The target was a Fido domain-containing protein from Candidatus Chloroploca.

Target sequence: MHYLDATDLLIIHQALIEQFGGMPGITEAGFARLQAAAATPQQSMFEIDLYPDLASKIGALAYALIRGHPFSDGNKRVAVVALDLMATLNGARLTASNDEMYTLAIEAAEHRARAEVIAWVREHLMVTNA

Starting minibinder sequence: MKEISIFEAMERLGLKIEEVTEILNKLSKVLMEYMEKNKEEYNSGNSSDLFFGGAEFIPSGSFKSLIFAIIEVYKELRAEREKKKA

In silico complex, binder last:
Amino acid sequence: MHYLDATDLLIIHQALIEQFGGMPGITEAGFARLQAAAATPQQSMFEIDLYPDLASKIGALAYALIRGHPFSDGNKRVAVVALDLMATLNGARLTASNDEMYTLAIEAAEHRARAEVIAWVREHLMVTNA
Amino acid sequence: MKEISIFEAMERLGLKIEEVTEILNKLSKVLMEYMEKNKEEYNSGNSSDLFFGGAEFIPSGSFKSLIFAIIEVYKELRAEREKKKA
Repeated sequence: MHYLDATDLLIIHQALIEQFGGMPGITEAGFARLQAAAATPQQSMFEIDLYPDLASKIGALAYALIRGHPFSDGNKRVAVVALDLMATLNGARLTASNDEMYTLAIEAAEHRARAEVIAWVREHLMVTNA
Repeated sequence: MKEISIFEAMERLGLKIEEVTEILNKLSKVLMEYMEKNKEEYNSGNSSDLFFGGAEFIPSGSFKSLIFAIIEVYKELRAEREKKKA
């Protein structure tokens, strides 16, 4: 299982801001939330993985980025790129269109629970090297 | 409400000045090449697929190409970090 660390997420954010604009930056509190978001896919409780499969891992990461709001701007964009990147690193791809990904990100920021984000990911995740 | 730079953030994660500089230079170079290759998509004034906006939009075709560019940068930098550990 290949994970994205905080450095990877910072690279993604920098790329998005440089290419498409927006307010750069992260606060001290935001940086702490970024590190927490990056650690989320590997969280365990009582030695049990909270997110045992790829879909739950990448869905939880995206949810944590959107709701944790670590960056000054572009948190939804970082989350969507992180979904695609982490899926690709683990031999899968997301089958959703950009419009569907955008809709998920908006709903996750406003109304969707973590489990609903994970369910969406599971419905749109395809293993590419069976 | 104190902001920190990407350089300071990466340094706190254990990266050296040389590593941060290399990451930012490679990123800038790859993104410039990507933008030049996809110039017409980025300059289109009529795209319903924009995902930046709103105001967060990225043109639909360019978004997937941008993800591939970021993946290539990531793979290269990860490989270099692993070599330095060996």

All structures and binding outcomes here were predicted by computation, and none was measured in an experiment.

## Design 1

Ile6Thr and Ala9Ile, in the binder's first helix, were predicted to impair binding. Both original residues had rested against target Leu10, and Ala9 also met target Phe31. The variant could not be placed reliably, so polarity at 6 and crowding at 9 were only possible causes. The starting design remained the template for further substitutions.

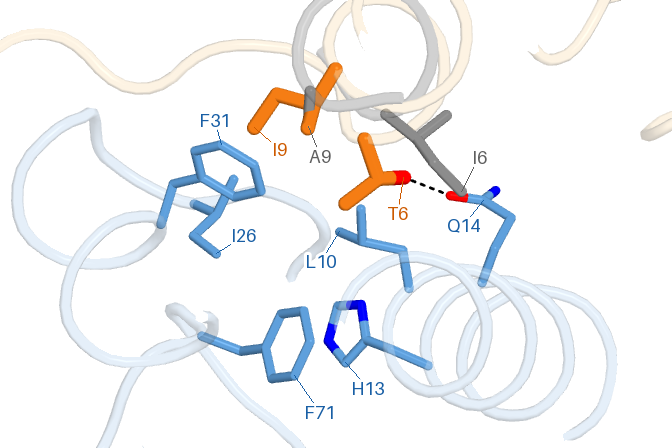
Ile6Thr and Ala9Ile near target Leu10 and Phe31, with old side chains gray, new ones orange and target residues blue. Each close-up shows one of several predicted models, with close polar atoms joined by dashes; some don't hold up in repeat predictions, and the text doesn't count them.

## Design 2

Computed binding went down with Arg12Leu and Leu13Ala in the first helix and Asp49Leu in a loop. Binder Arg12 had formed a salt bridge with target Glu28, Leu13 had covered target Ala6, Thr7, Phe31 and Gln35, and Asp49 had only grazed the target. No dependable complex emerged, but losing a charge pair and hydrophobic bulk could plausibly explain the decline.

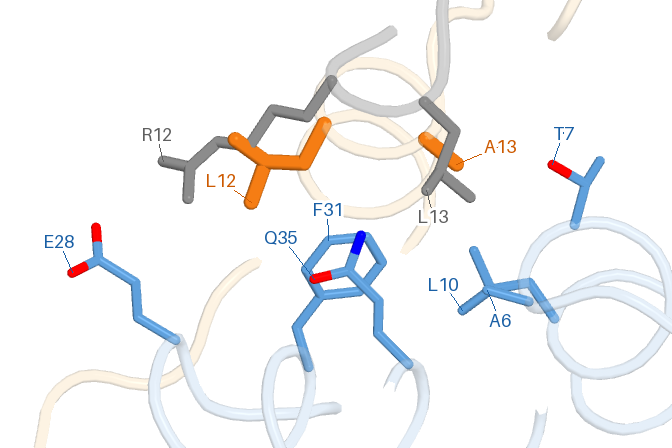
Leu13Ala and Arg12Leu with target Ala6, Thr7, Glu28, Phe31 and Gln35.

## Design 3

With Leu24His alone, in the second helix, the binder was predicted to bind more weakly. Leu24 had merely brushed target Gln14, and the variant's placement was uncertain, so the contacts did not explain the result.

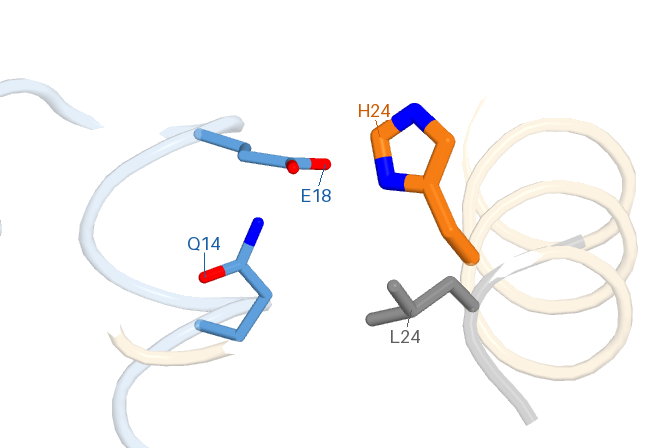
Leu24His beside target Gln14 and Glu18.

## Design 4

Glu3Ile, in the binder's N-terminal loop, was predicted to improve binding. Glu3 had hydrogen-bonded to target Ser72, whereas isoleucine lay against target Gly25. Elsewhere, binder Lys2 lost a backbone hydrogen bond to target Glu28, and Glu56 was no longer close to the like-charged target Asp73. Glycine leaves the backbone exposed, and covering it with a nonpolar group may have outweighed the lost bonds. This design became the template.

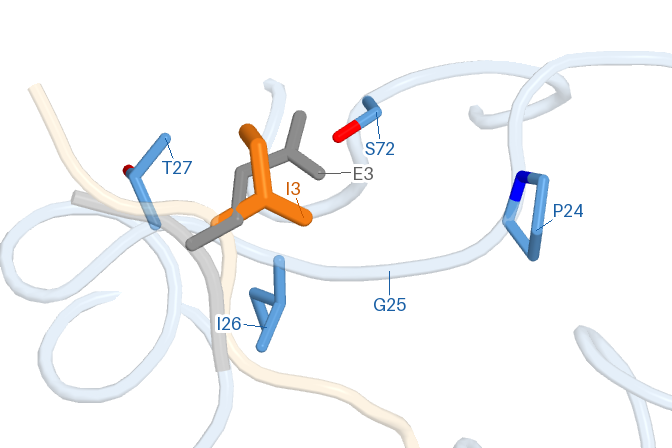
Glu3Ile with target Pro24 to Thr27 and Ser72.

## Design 5

Glu56Asp, in the loop before the third helix, left computed binding about the same. Both acids barely reached target Tyr102, so shortening the side chain probably had little to disturb. The template was kept.

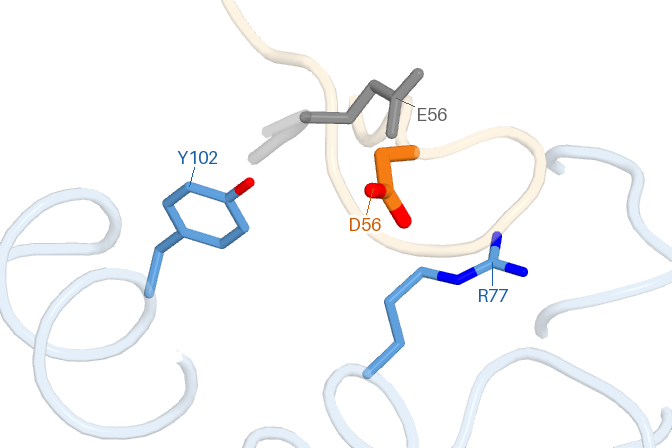
Glu56Asp near target Arg77 and Tyr102.

## Design 6

Ile4Leu in the N-terminal loop and Ile71Val in the third helix lowered computed binding. Leu4 preserved the backbone hydrogen bond to target Ile26 but traded contact with target Thr27 for Phe31. Val71 still met target Asp8 and Leu85 but fell short of Ile12. Either change may have loosened the fit, and neither was kept.

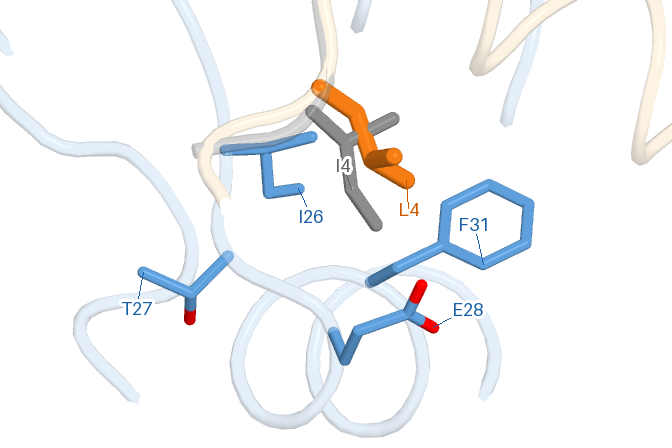
Ile4Leu with target Ile26, Thr27, Glu28 and Phe31.

## Design 7

A design combining Lys2His, Leu31Phe and Ile70Leu was predicted to bind more tightly. Binder residue 2 stayed peripheral. In the second helix, Leu31 had touched target Ala15, Glu18 and Gln19, while its replacement met Gln19 and Phe20. In the third helix, Ile70 had scarcely reached target Ile11, whereas Leu70 nestled against Ile12 and Leu85.

Better hydrophobic packing was a reasonable explanation, but the binder also shifted on the target and no substitution was isolated. All three entered the template.

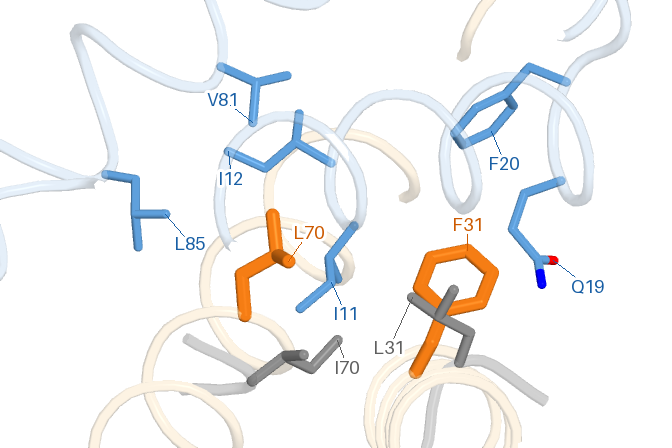
Leu31Phe and Ile70Leu with target Ile12, Gln19, Phe20 and Leu85, the old binder superimposed on the new pose.

## Design 8

Computed binding went up with Ile6Phe and Ile67Lys. Binder Ile6 had touched target Leu10, His13, Gln14, Gly25 and Phe71, while the new ring settled on Leu10, Ile11 and Gln14. In the third helix, Ile67 had lain against target Val81 and Asp84. Lys67 instead made a salt bridge with Asp84 and a hydrogen bond to Thr88.

Giving the target's carboxylate a positive partner made chemical sense, although the ring may have contributed too. Both substitutions were carried into the template.

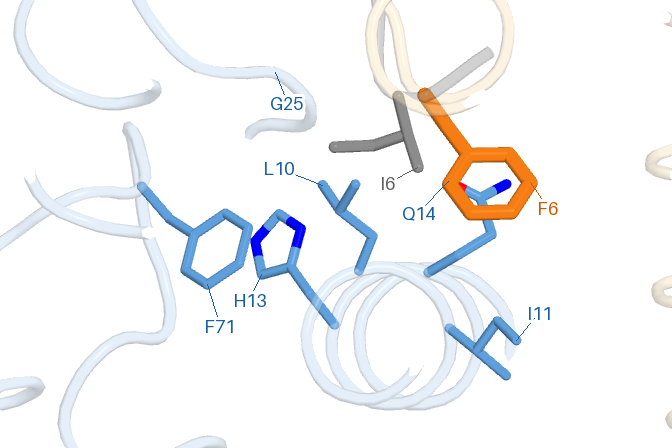
Ile6Phe among target Leu10, Ile11, His13, Gln14, Gly25 and Phe71.

## Design 9

Leu13Pro, Phe31Leu and Leu70Trp were predicted to impair binding severely. Binder Leu13 had contacted target Ala6, Thr7 and Phe31, residue 31 had met target Gln19, and Leu70 had sat against target Ile12 and Leu85. The variant had no trustworthy placement. Proline may have disrupted the first helix, and tryptophan may have been too large for the space at 70.

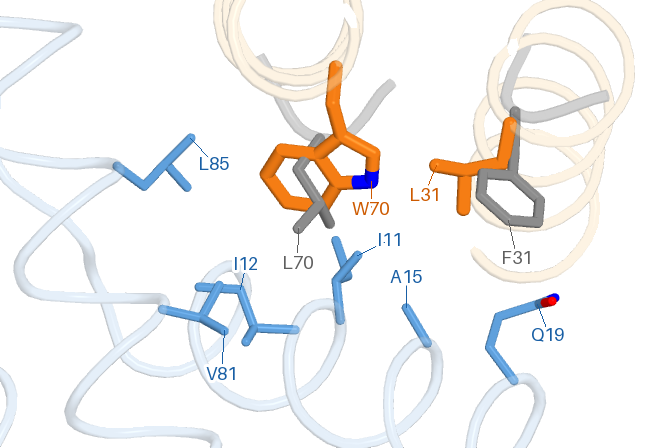
Leu70Trp and Phe31Leu with target Ile12, Gln19 and Leu85, the variant superimposed on the template's pose.

## Design 10

Computed binding fell sharply with Phe6Val and Met10Phe, both in the first helix. Val6 retained target Leu10 and Gln14 but exchanged Ile11 for Pro24. Phe10 kept target Leu10 and Ile11 but lost methionine's contact with Thr7. Binder Lys67 also lost its hydrogen bond to target Thr88. Moving the ring from 6 to 10 apparently fitted this surface poorly.

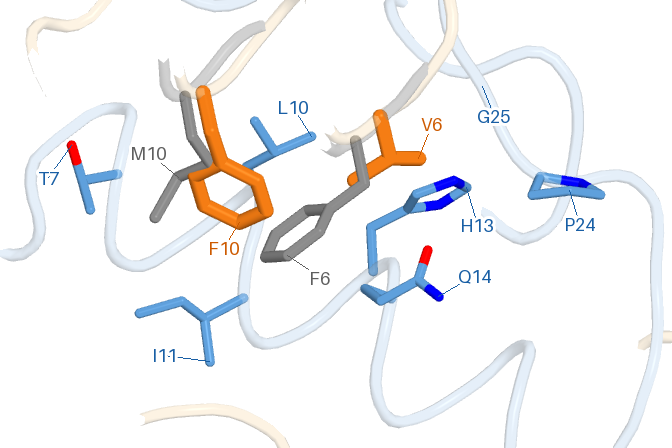
Phe6Val and Met10Phe with target Thr7, Leu10, Ile11, Gln14 and Pro24.

## Design 11

With Leu13Ala and Phe57Ala, the binder was predicted to bind much more weakly. Ala13 lost target Ala6 and only skimmed Thr7 and Phe31. Phe57, in the loop before the third helix, had lain against target Arg77 and Tyr102 and made a backbone hydrogen bond with Arg77. Alanine retained almost none of this. Stripping hydrophobic surface from two separate patches probably caused the drop.

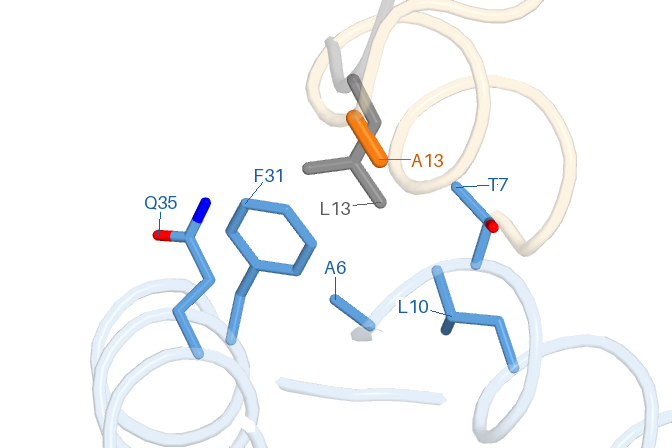
Leu13Ala with target Ala6, Thr7, Leu10, Phe31 and Gln35.

## Design 12

Arg12Lys and Phe51Ala made no appreciable difference to computed binding. Like arginine, Lys12 paired with target Glu28 and leaned on target Phe31, suggesting that either long, positive side chain served. Loop residue 51 lost its contact with target Asn98, while binder Ile58 gained a backbone hydrogen bond there. The ring at 51 seemed dispensable, and the template stayed unchanged.

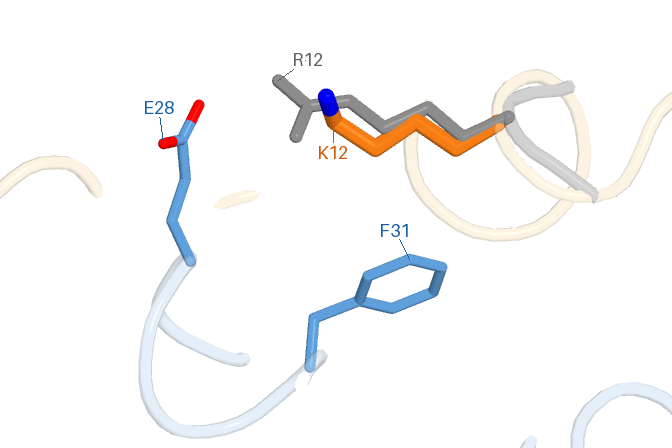
Arg12Lys with target Glu28 and Phe31.

## Design 13

A large fall in computed binding followed Leu27Trp, Leu70Ile and Leu77Tyr. In the second helix, Trp27 reached target Ala15 and Gln19, where leucine had made little contact. Ile70 kept target Ile12 but lost Leu85, and residue 77 stayed marginal. Binder Lys67 and Ile71 also lost target Thr88 and Leu89, respectively. The third helix appeared less well seated, perhaps from added bulk at 27 or altered branching at 70.

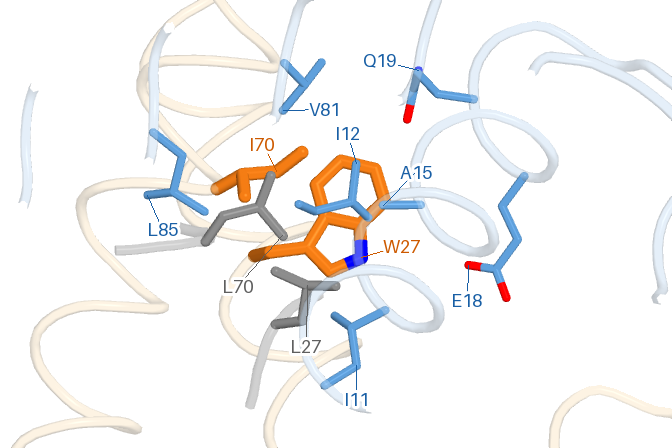
Leu70Ile and Leu27Trp with target Ile12, Ala15, Gln19 and Leu85.

## Design 14

Leu13Val and Phe52Tyr were predicted to weaken binding greatly. Val13 still touched target Thr7 and Phe31 but no longer reached Ala6. Loop residue 52 left target Val80 and Asn98 for Tyr102. Valine is shorter than leucine and less suited to helices, so it may have been costly, though the tyrosine could have shared responsibility.

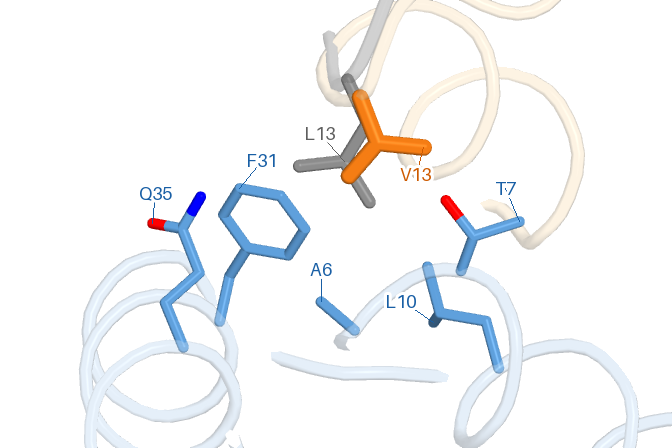
Leu13Val with target Ala6, Thr7, Leu10, Phe31 and Gln35.

## Design 15

Computed binding went down steeply with Met10Leu and Lys67Arg. Binder residue 10 kept target Leu10 but lost Thr7 and Ile11. Arg67 preserved the salt bridge to target Asp84 but hydrogen-bonded to Asn98 instead of Thr88. Binder Leu70, Ile71 and Tyr74 also lost contacts. Conserving hydrophobicity and charge was not enough, which suggested that side-chain shape mattered at one or both sites.

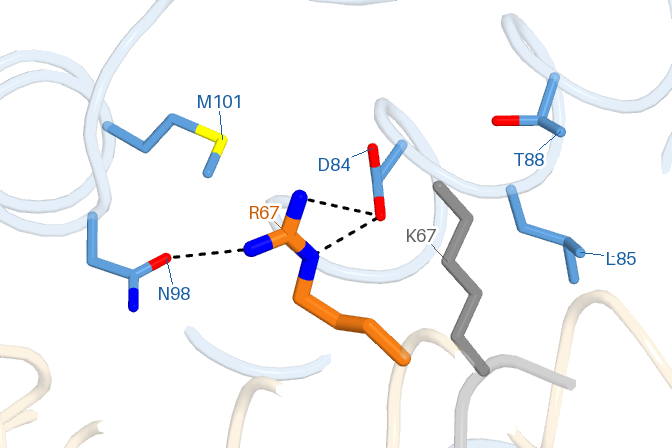
Lys67Arg with target Asp84, Leu85, Thr88, Asn98 and Met101.

## Design 16

The loop substitutions Phe51Ile, Phe57Trp and Ile58Ala were predicted to impair binding heavily. Ile51 maintained contact with target Asn98, but Trp57 no longer held target Arg77 or Tyr102, and Ala58 lost target Phe20. Binder Lys67 also parted from target Thr88. Since alanine had been tolerated at 51, the changes at 57 and 58 were the likelier causes.

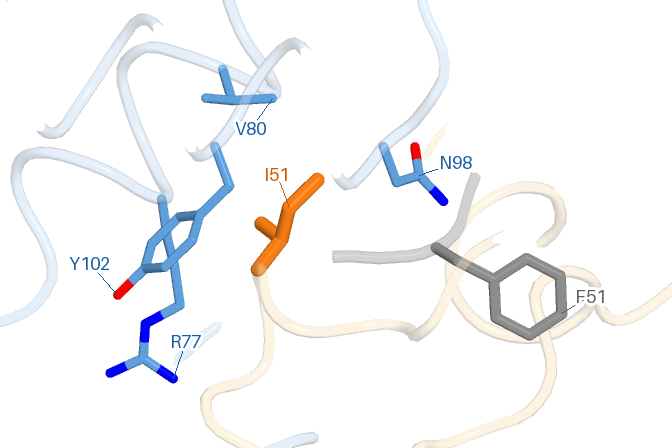
Phe51Ile with target Arg77, Val80, Asn98 and Tyr102, the old binder superimposed on the new pose.

## Design 17

Computed binding held roughly steady with Phe31Glu and Phe52Met. Binder Glu31 replaced the ring's packing against target Gln19 with a hydrogen bond, which that amide can readily offer. Met52 gave up target Val80 and Asn98 and found no stable partner. Neither ring seemed essential, but the template was retained.

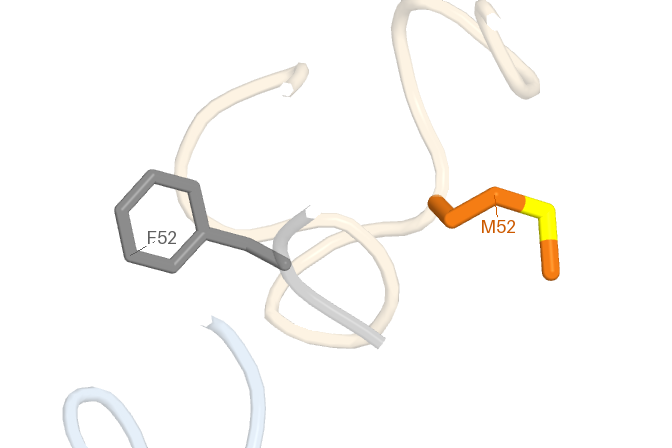
Phe52Met, with the old binder superimposed on the new pose and no target residue close enough to draw.

## Design 18

With Met10Tyr, Leu15Ser and Phe51Met, weaker binding was predicted. Tyr10 kept methionine's contacts and added a hydrogen bond to target Gln14. Ser15, just after the first helix, replaced packing against target Thr7 with a hydrogen bond, while Met51 lost target Asn98. Elsewhere, binder Phe6 lost target Ile11, Ala9 lost target Leu10, and Lys67 lost its bond to Thr88. The new hydrogen bonds apparently did not repay these disturbances, and the substitutions were dropped.

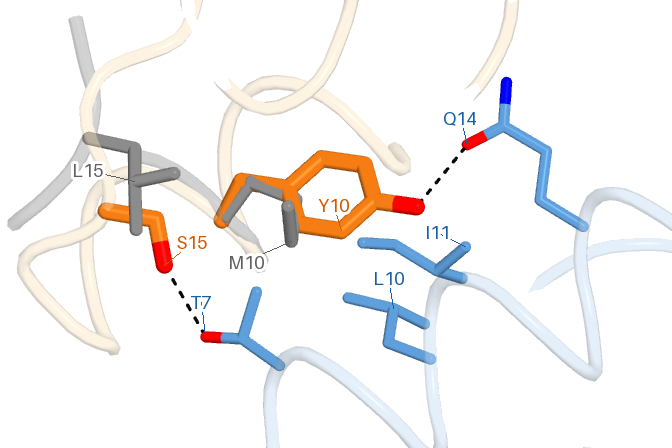
Met10Tyr and Leu15Ser with target Thr7, Leu10, Ile11 and Gln14.

## The resulting design

Design 8 was the best overall, carrying Lys2His, Glu3Ile, Ile6Phe, Leu31Phe, Ile67Lys and Ile70Leu. It was predicted to bind far more tightly than the starting design, with a confidently modelled interface.

Final sequence: MHIISFFEAMERLGLKIEEVTEILNKLSKVFMEYMEKNKEEYNSGNSSDLFFGGAEFIPSGSFKSLKFALIEVYKELRAEREKKKA

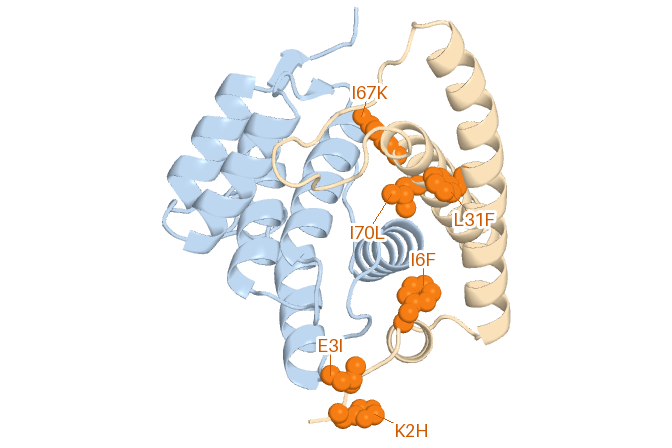
The final complex, with the target pale blue, the binder pale orange and the substituted side chains as orange spheres.

## What the predictions favored

Most substitutions came in groups, so preferences at individual positions were largely inferred. In the binder's N-terminal loop, the predictions favored nonpolar Ile3 against target Gly25, beside the backbone pairing of Ile4 with target Ile26. In the first helix, they favored Phe6, small Ala9, flexible Met10 and Leu13 over target Ala6, Thr7, Leu10, Ile11 and Phe31. Arginine or lysine at 12 suited target Glu28.

In the loop before the third helix, the preferred designs kept Phe57 against target Arg77 and Tyr102, and Ile58 against target Phe20. The third helix did best with Lys67 engaging target Asp84 and Thr88, and with Leu70 and Ile71 covering the hydrophobic patch around target Leu85. Binder Tyr74, Arg78 and Arg81 added polar contacts around target Tyr3, Asp5 and Asp8, but were never varied.

Binder positions 31, 51, 52 and 56 tolerated some changes. The predictions argued against smaller side chains at 6, 13 and 58, replacing Met10 or Phe57, placing proline in the first helix, and exchanging Lys67 or Leu70 even for close chemical relatives.